# Nanobody substitutions against a TusA family sulfurtransferase

Target, a sulfurtransferase TusA family protein from Actinomycetes: MADVVIDCLGEFCPMPVIKLNKAVEKAAPGTTIEILSDDEGSKVDIPVWCRMRGQELVSQEARDGGWAFVVKVA

Starting nanobody, numbered sequentially along the chain: EVQLVESGGGLVQPGGSLRLSCAASGRSFSSYNMAWFRQAPGQEREFVAGIHRTGYSTLYADSVRGRFTNSRDNSKNTLYLQMNSLRAEDTAVYYCAAIKSSILDKDDLRELAKYWGQGTLVTVSS

Predicted complex (target, then binder):
């Protein structure tokens, strides 16, 4: 489904945003990145990061043990 | 250490289906991301499909998207590849691989794979 999957389960802020930023920097426009996090801060940090960096947050879904955020690279 | 054994390969007509299995033994299967690769004669192993250790997130090569479904059952330590609408170009030895990495990017997975199976041959021919 996604082009890249980043597993941040068990990682604490700011690691999910750092890994997302690195993946977006190397990706071509249109790439879909799914980032998995169980850190409560990510529910705020990832949407805020996407808005500030002009990236599209396609979806945010609850999953067993956390959340999956799908970002489409602009 | 993880040992991986693929099965389910065989001869099938174009348009047919096969289901491959990869049985894992050794250390915890559920801690590894898994992938399928394939290798035709004279080619490098190419990525086919990847799946996150939880089973919820999957990746596919463009050439198989919509035709192949990658899945896993962590209670049975088994990885599956359902292959539908098979074409002659799908003829290859198929390998499963175990990957210990926080990032699944199809361009990197071959180099990051820690354990490999011995392969199962799929031949698509009329």
């Amino acid at each position: 489904m996604a082009d890249v999957v980043i597993d941040c389960l068990g990682e604490f802020c700011p690691m999910p945003v750092i890994k997302l930023n690195k993946a977006v920097e190397k990706a071509a426009p249109g790439t879909t990145i799914e980032i998995l996090s169980d850190d409560e801060g990510s529910k705020v940090d990832i949407p805020v990061w996407c808005r500030m960096r002009g990236q599209e947050l396609v979806s945010q879904e609850a999953r067993d043990g956390g959340w999956a955020f799908v970002v489409k690279v602009a | 250490e993880v040992q991986l054994v693929e099965s389910g390969g065989g001869l099938v007509q174009p348009g047919g289906s096969l289901r491959l299995s990869c049985a894992a033994s050794g250390r915890s299967f559920s801690s590894y991301n898994m992938a399928w690769f394939r290798q035709a004669p004279g080619q490098e192993r190419e990525f086919v499909a990847g799946i996150h250790r939880t089973g919820y997130s999957t990746l596919y090569a463009d050439s198989v998207r919509g035709r192949f479904t990658n899945s896993r059952d962590n209670s049975k330590n088994t990885l599956y590849l359902q292959m539908n609408s098979l074409r002659a170009e799908d003829t290859a030895v198929y390998y499963c691989a175990a990957i210990k990495s926080s990032i699944l990017d199809k361009d990197d997975l071959r180099e990051l794979a820690k354990y490999w199976g011995q392969g199962t041959l799929v031949t698509v021919s009329s």

All structures and binding changes were computed rather than measured, and reflect how a model judged each variant's interface.

## S31T, Y56G, S102R and L109A

The first candidate, combining S31T, Y56G, S102R and L109A, was predicted to boost binding. In CDR3, Arg102 kept serine's backbone hydrogen bond with target Asp7. It gave up a hydrogen bond to the target's Lys19 but formed salt bridges with Asp7 and Glu11 and hydrogen bonds to the Asp7 and Leu9 backbone, chemistry suited to this acidic patch.

In CDR2, Gly56 replaced tyrosine's packing against target Arg63 and Asp64 with a backbone hydrogen bond to Arg63. Positions 31 and 109 made no steady contact, while binder Lys106 gained backbone pairing with target Asp3. This comparison could not apportion credit, and all four substitutions were carried forward.

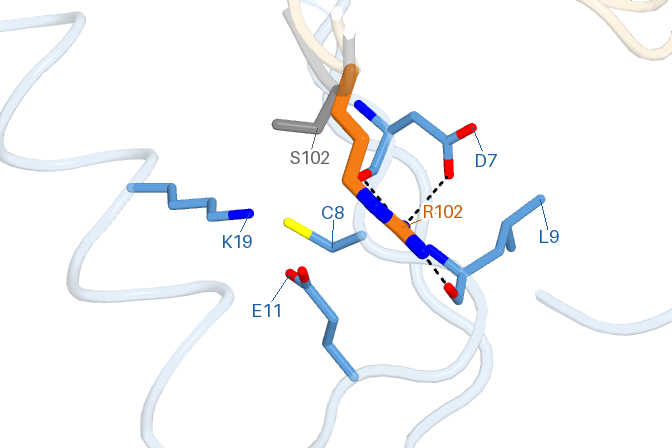
S102R (old side chain gray, new orange) with target Asp7, Leu9, Glu11 and Lys19 (blue). These views use one predicted model apiece and draw its polar contacts as dashes; a bond that most other predictions lack is treated as absent in the text.

## L104E

L104E was predicted to diminish binding sharply relative to the best design so far. Leu104 in CDR3 had paired its backbone with target Val5, but with glutamate the model found no reliable complex. A negative charge may have been poorly tolerated beside this hydrophobic residue on an otherwise acidic stretch.

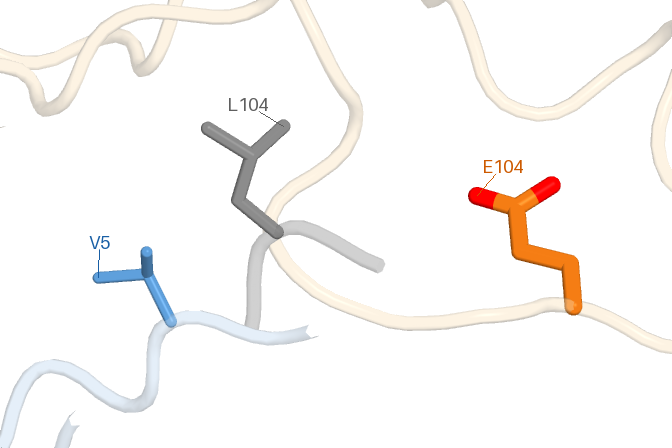
L104E near target Val5, overlaid on the earlier pose.

## K106R

With K106R, predicted binding was essentially unchanged. Arginine preserved this CDR3 residue's backbone hydrogen bond and salt bridge with target Asp3, losing only the packing. Either positive side chain seemed adequate, and lysine stayed.

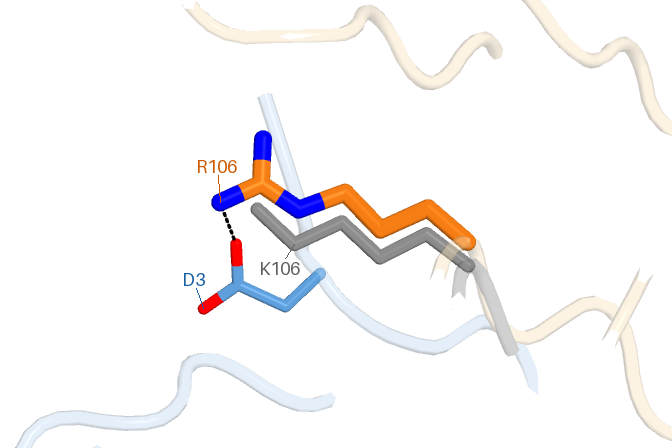
K106R with target Asp3.

## R53K, I103R, L104V and D105L

Together, R53K, I103R, L104V and D105L were predicted to diminish binding greatly. They altered Arg53, a CDR2 salt-bridge partner of target Asp7, and three CDR3 residues lying along the target's Val4–Ile6 strand. No dependable pose emerged, and no single substitution could be blamed.

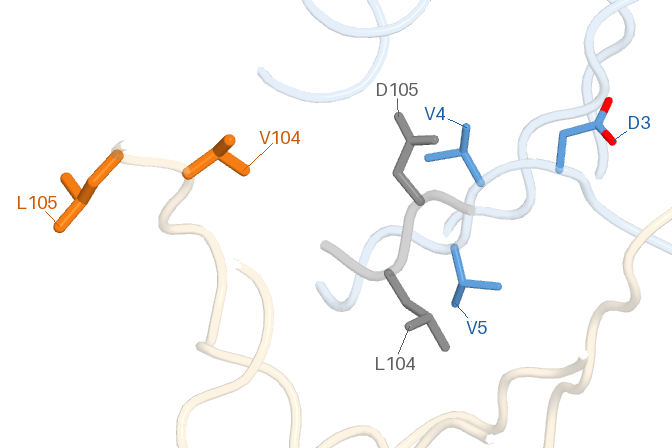
D105L and L104V near target Asp3, Val4 and Val5, overlaid on the earlier pose.

## D105E

The candidate carrying D105E was predicted to diminish binding. The longer CDR3 side chain still rested against target Val4 and reached Lys26 for a salt bridge, but neighboring binder Lys106 lost its hold on target Asp3. The new ion pair apparently did not repay that loss, so aspartate remained.

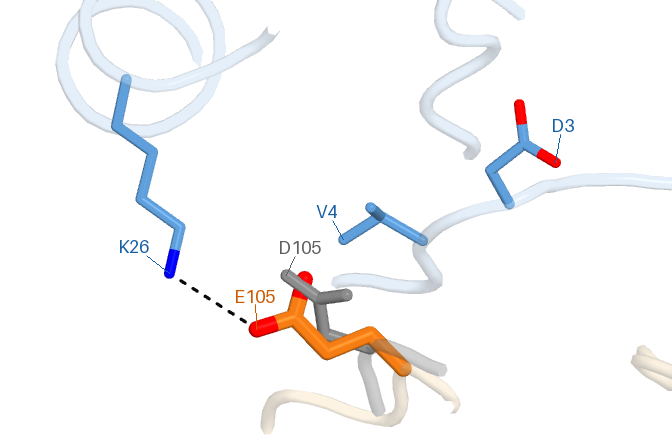
D105E with target Asp3, Val4 and Lys26.

## R102S

Restoring serine through R102S was predicted to diminish binding. The backbone hydrogen bond with target Asp7 survived, but arginine's salt bridges and its bond to Leu9 disappeared, and binder Lys106 loosened from target Asp3. This isolated reversal supported a real role for Arg102 in the earlier predicted gain.

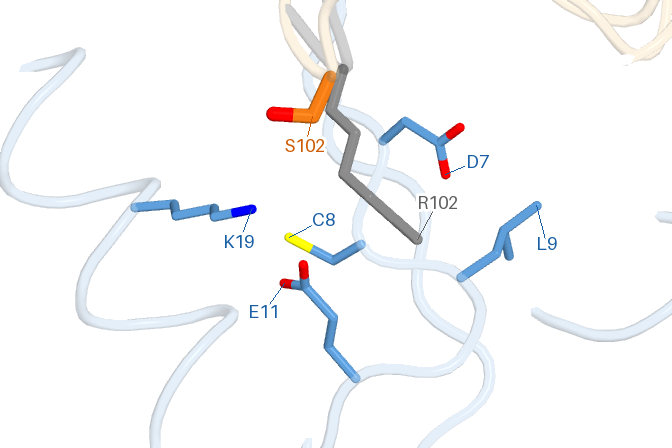
R102S with target Asp7, Leu9, Glu11 and Lys19.

## S28G, N33S, R102S and L112A

Combining S28G, N33S, R102S and L112A was also predicted to diminish binding. Ser102 hydrogen-bonded to target Lys19 but lacked arginine's salt bridges. The other positions, in CDR1 and CDR3, made no steady target contact, so losing arginine was the likeliest cause. Arg102 was retained.

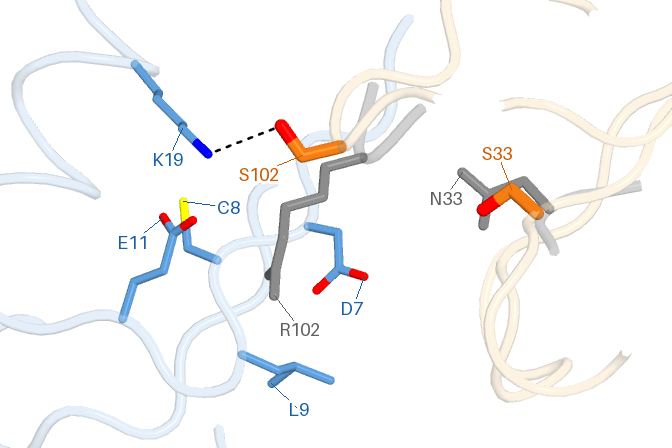
R102S and N33S with target Asp7, Glu11 and Lys19.

## T58I, L59M, L104M and D108S

For T58I, L59M, L104M and D108S, the model predicted diminished binding. The methionines added packing, Met59 against target Asp3 and Met104 against Val5, while Ile58 only grazed the target's N-terminus. However, Ser108 lost aspartate's faint contact with target Lys26, and binder Lys106 lost its backbone pairing with target Asp3. Extra packing did not make this set worth keeping.

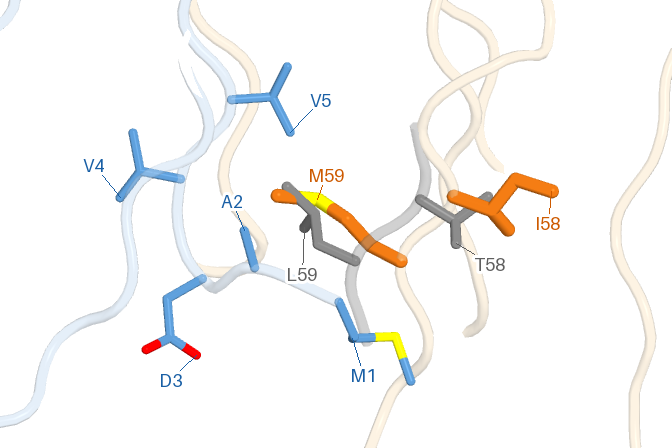
L59M and T58I with target Met1 through Val5.

## G56H

G56H left predicted binding about the same. Histidine kept the backbone hydrogen bond to target Arg63 and added packing against it, while binder Lys106 lost its backbone bond with target Asp3. The position evidently had room for a ring without profiting from it, and glycine stayed.

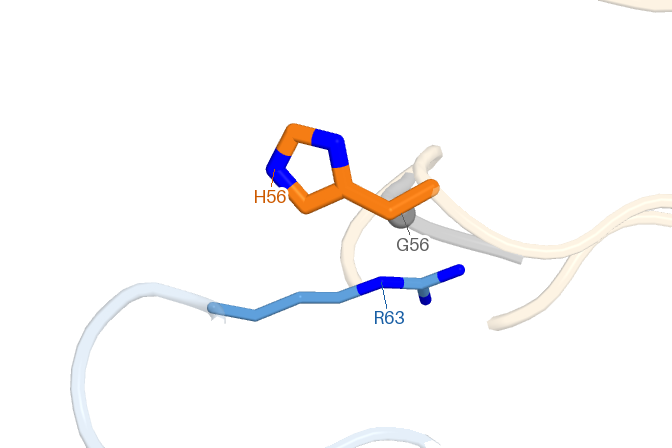
G56H with target Arg63.

## H52W, T54V, R102H and I103M

A steep fall in binding was predicted for H52W, T54V, R102H and I103M. The model could not place this candidate with confidence. His52 in CDR2 and Arg102 had both hydrogen-bonded to target Asp7, so replacing them together may have dismantled that site, although the individual effects were unresolved.

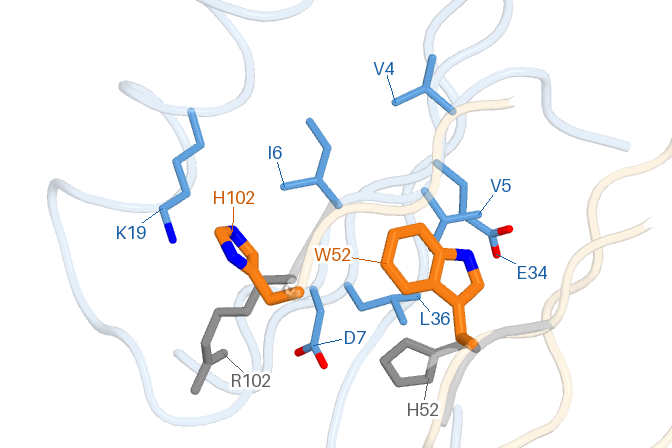
R102H and H52W near target Asp7, Lys19, Glu34 and Leu36, overlaid on the earlier pose.

## L59N

On its own, L59N was predicted to diminish binding severely. Leu59 in CDR2 had lain against target Val4 and Val5, and with asparagine no credible pose remained. A polar amide was probably a poor cover for these nonpolar side chains.

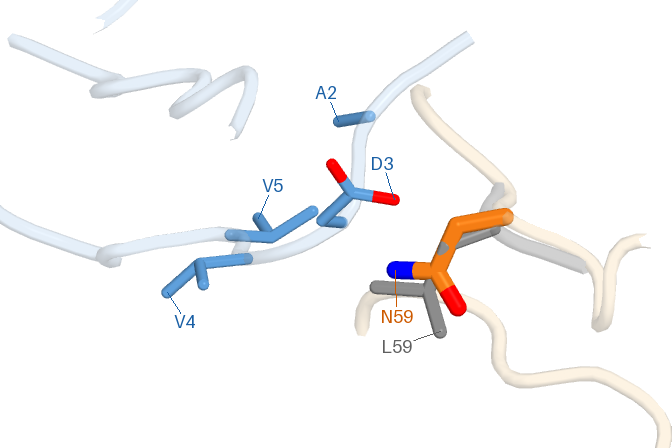
L59N near target Ala2 through Val5, overlaid on the earlier pose.

## R53T, T58F, R102I and L104D

The set R53T, T58F, R102I and L104D was predicted to diminish binding greatly. It removed both arginines paired with target Asp7 and, like L104E, introduced an acid at the position facing Val5. Either change could have contributed to the lack of a reliable complex.

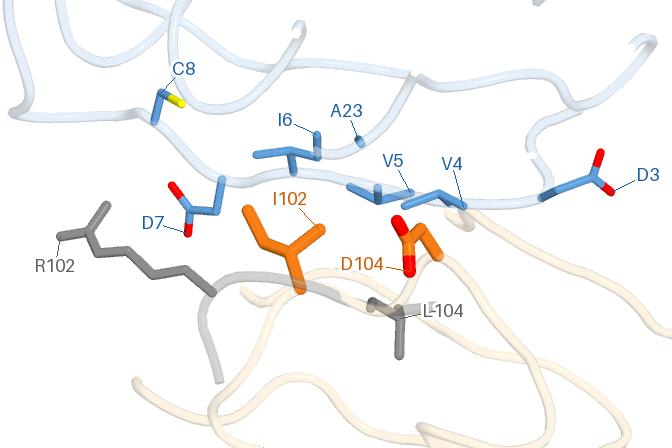
R102I and L104D near target Asp3 through Cys8, overlaid on the earlier pose.

## H52L

H52L was predicted to diminish binding sharply. Leucine still packed against target Asp7 and Leu36 and also reached Val5, but it could not supply histidine's hydrogen bond to Asp7. Binder Lys106 also lost its backbone bond with target Asp3. Covering a carboxylate without satisfying it was probably the larger cost, so histidine was kept.

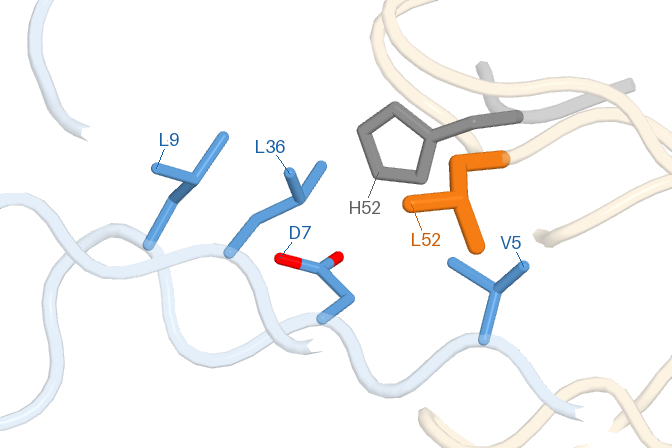
H52L with target Val5, Asp7 and Leu36.

## G56R, S57L, L59I and K106R

With G56R, S57L, L59I and K106R, predicted binding dropped far below that of the best design so far. No trustworthy pose was found. Since K106R alone had been neutral, suspicion fell on the CDR2 substitutions, particularly the loss of Ser57, whose small side chain had fitted against target Val5 and hydrogen-bonded to Glu34 and Arg63.

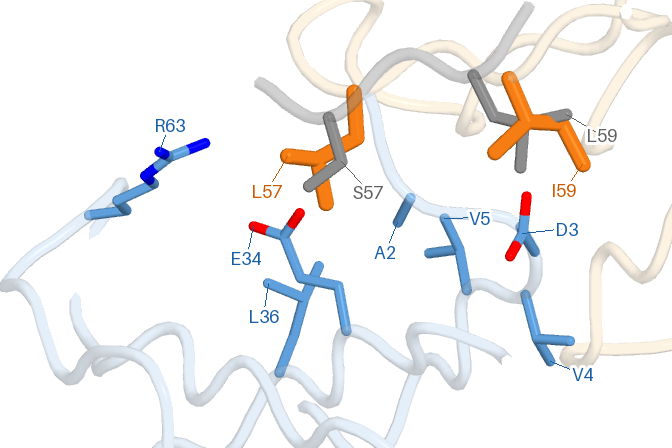
S57L and L59I with target Val4, Val5, Glu34 and Arg63.

## R53T, S57R, R102E and L104V

R53T, S57R, R102E and L104V together were predicted to diminish binding drastically, leaving the pose uncertain. Glu102 would have faced the target's similarly charged Asp7 and Glu11, with Arg53 no longer there to compensate. Arg57 might also have clashed with target Arg63, but these explanations could not be separated.

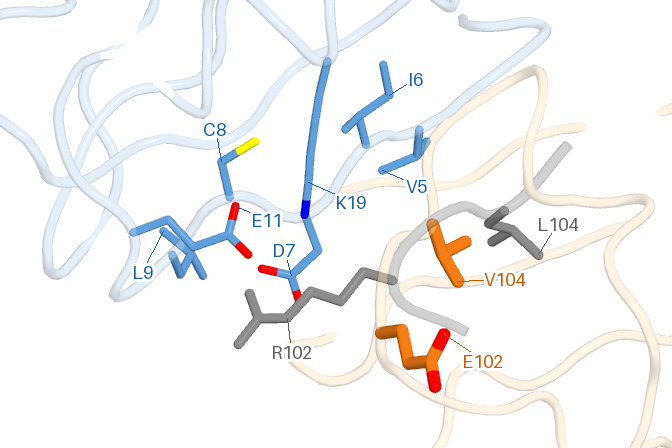
R102E and L104V near target Val5, Asp7 and Glu11, overlaid on the earlier pose.

## K114D

K114D was predicted to boost binding, and this candidate became the best design so far. Neither residue at this CDR3 position touched the target steadily. Binder Arg102 no longer packed against target Glu11 or sat close to the like charge of Lys19. Relieved repulsion may have helped, but the contacts offered no firm explanation.

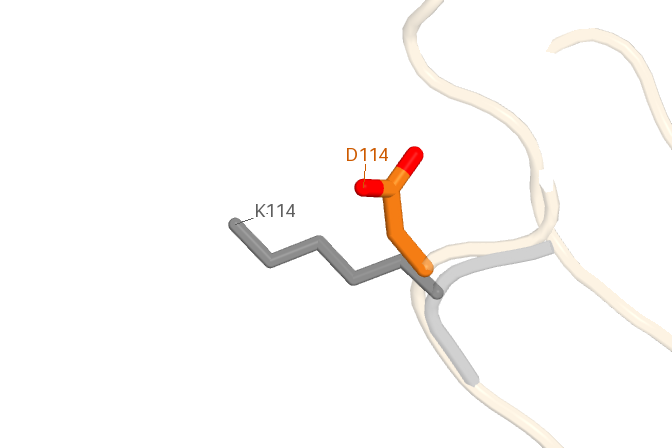
K114D, with no target residue close enough to draw.

## L112D

Adding L112D was predicted to boost binding further, and it too was carried forward. This CDR3 position also made no steady target contact, and binder Arg102 even lost its salt bridge with target Glu11. The contacts did not account for the gain, though an effect on loop conformation was possible.

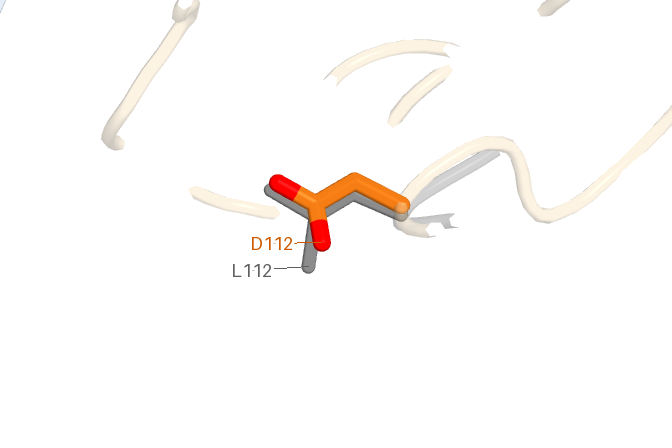
L112D, with no target residue close enough to draw.

## R53N, S57P, T58L and R102G

The model predicted greatly diminished binding for R53N, S57P, T58L and R102G. The set removed both positive partners of target Asp7 and the serine hydroxyl facing Glu34 and Arg63. No convincing complex formed, and the substitutions were discarded.

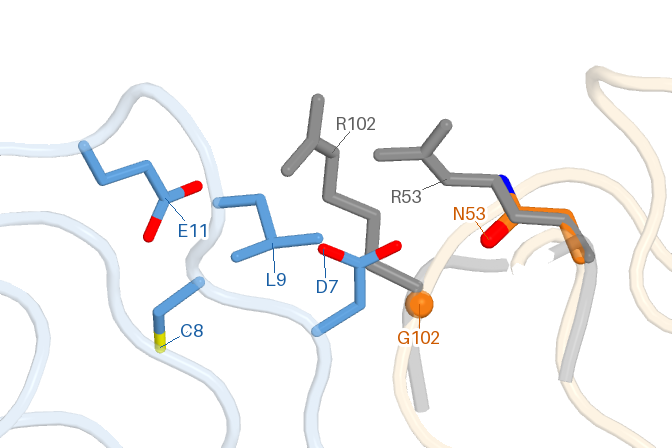
R102G and R53N near target Asp7, Leu9 and Glu11, overlaid on the earlier pose.

## What the predictions favored

The best design overall carried S31T, Y56G, S102R, L109A, L112D and K114D. Its interface was confidently modelled, and its predicted binding far exceeded that of the starting nanobody.

Final sequence: EVQLVESGGGLVQPGGSLRLSCAASGRSFSTYNMAWFRQAPGQEREFVAGIHRTGGSTLYADSVRGRFTNSRDNSKNTLYLQMNSLRAEDTAVYYCAAIKSRILDKDDAREDADYWGQGTLVTVSS

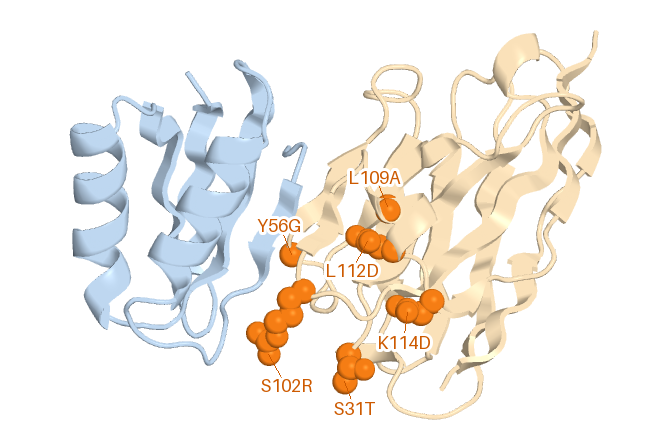
The final complex, with the target pale blue, the binder pale orange and side chains differing from the start as orange spheres.

The predictions favored surrounding target Asp7 with hydrogen-bond donors and positive charge from binder His52, Arg53 and Arg102. The salt bridge to target Glu11 appeared dispensable. The CDR3 backbone at positions 102, 104 and 106 paired with target Asp7, Val5 and Asp3, with leucine favored at 104 and either lysine or arginine at 106.

In CDR2, the favored arrangement kept hydrophobic Leu59 against target Val5 and small, polar Ser57 beside target Glu34 and Arg63, while position 56 accepted glycine or histidine. Binder Asp105 rested on target Val4, and binder Asp108 paired with target Lys26. Away from the contact surface, aspartates at 112 and 114 were favored for unclear reasons.

The predictions argued against a nonpolar residue at 52, a polar one at 59, an acid at 104, lengthening Asp105 or shortening Arg102 to serine. Extra packing did not compensate when established polar contacts were lost.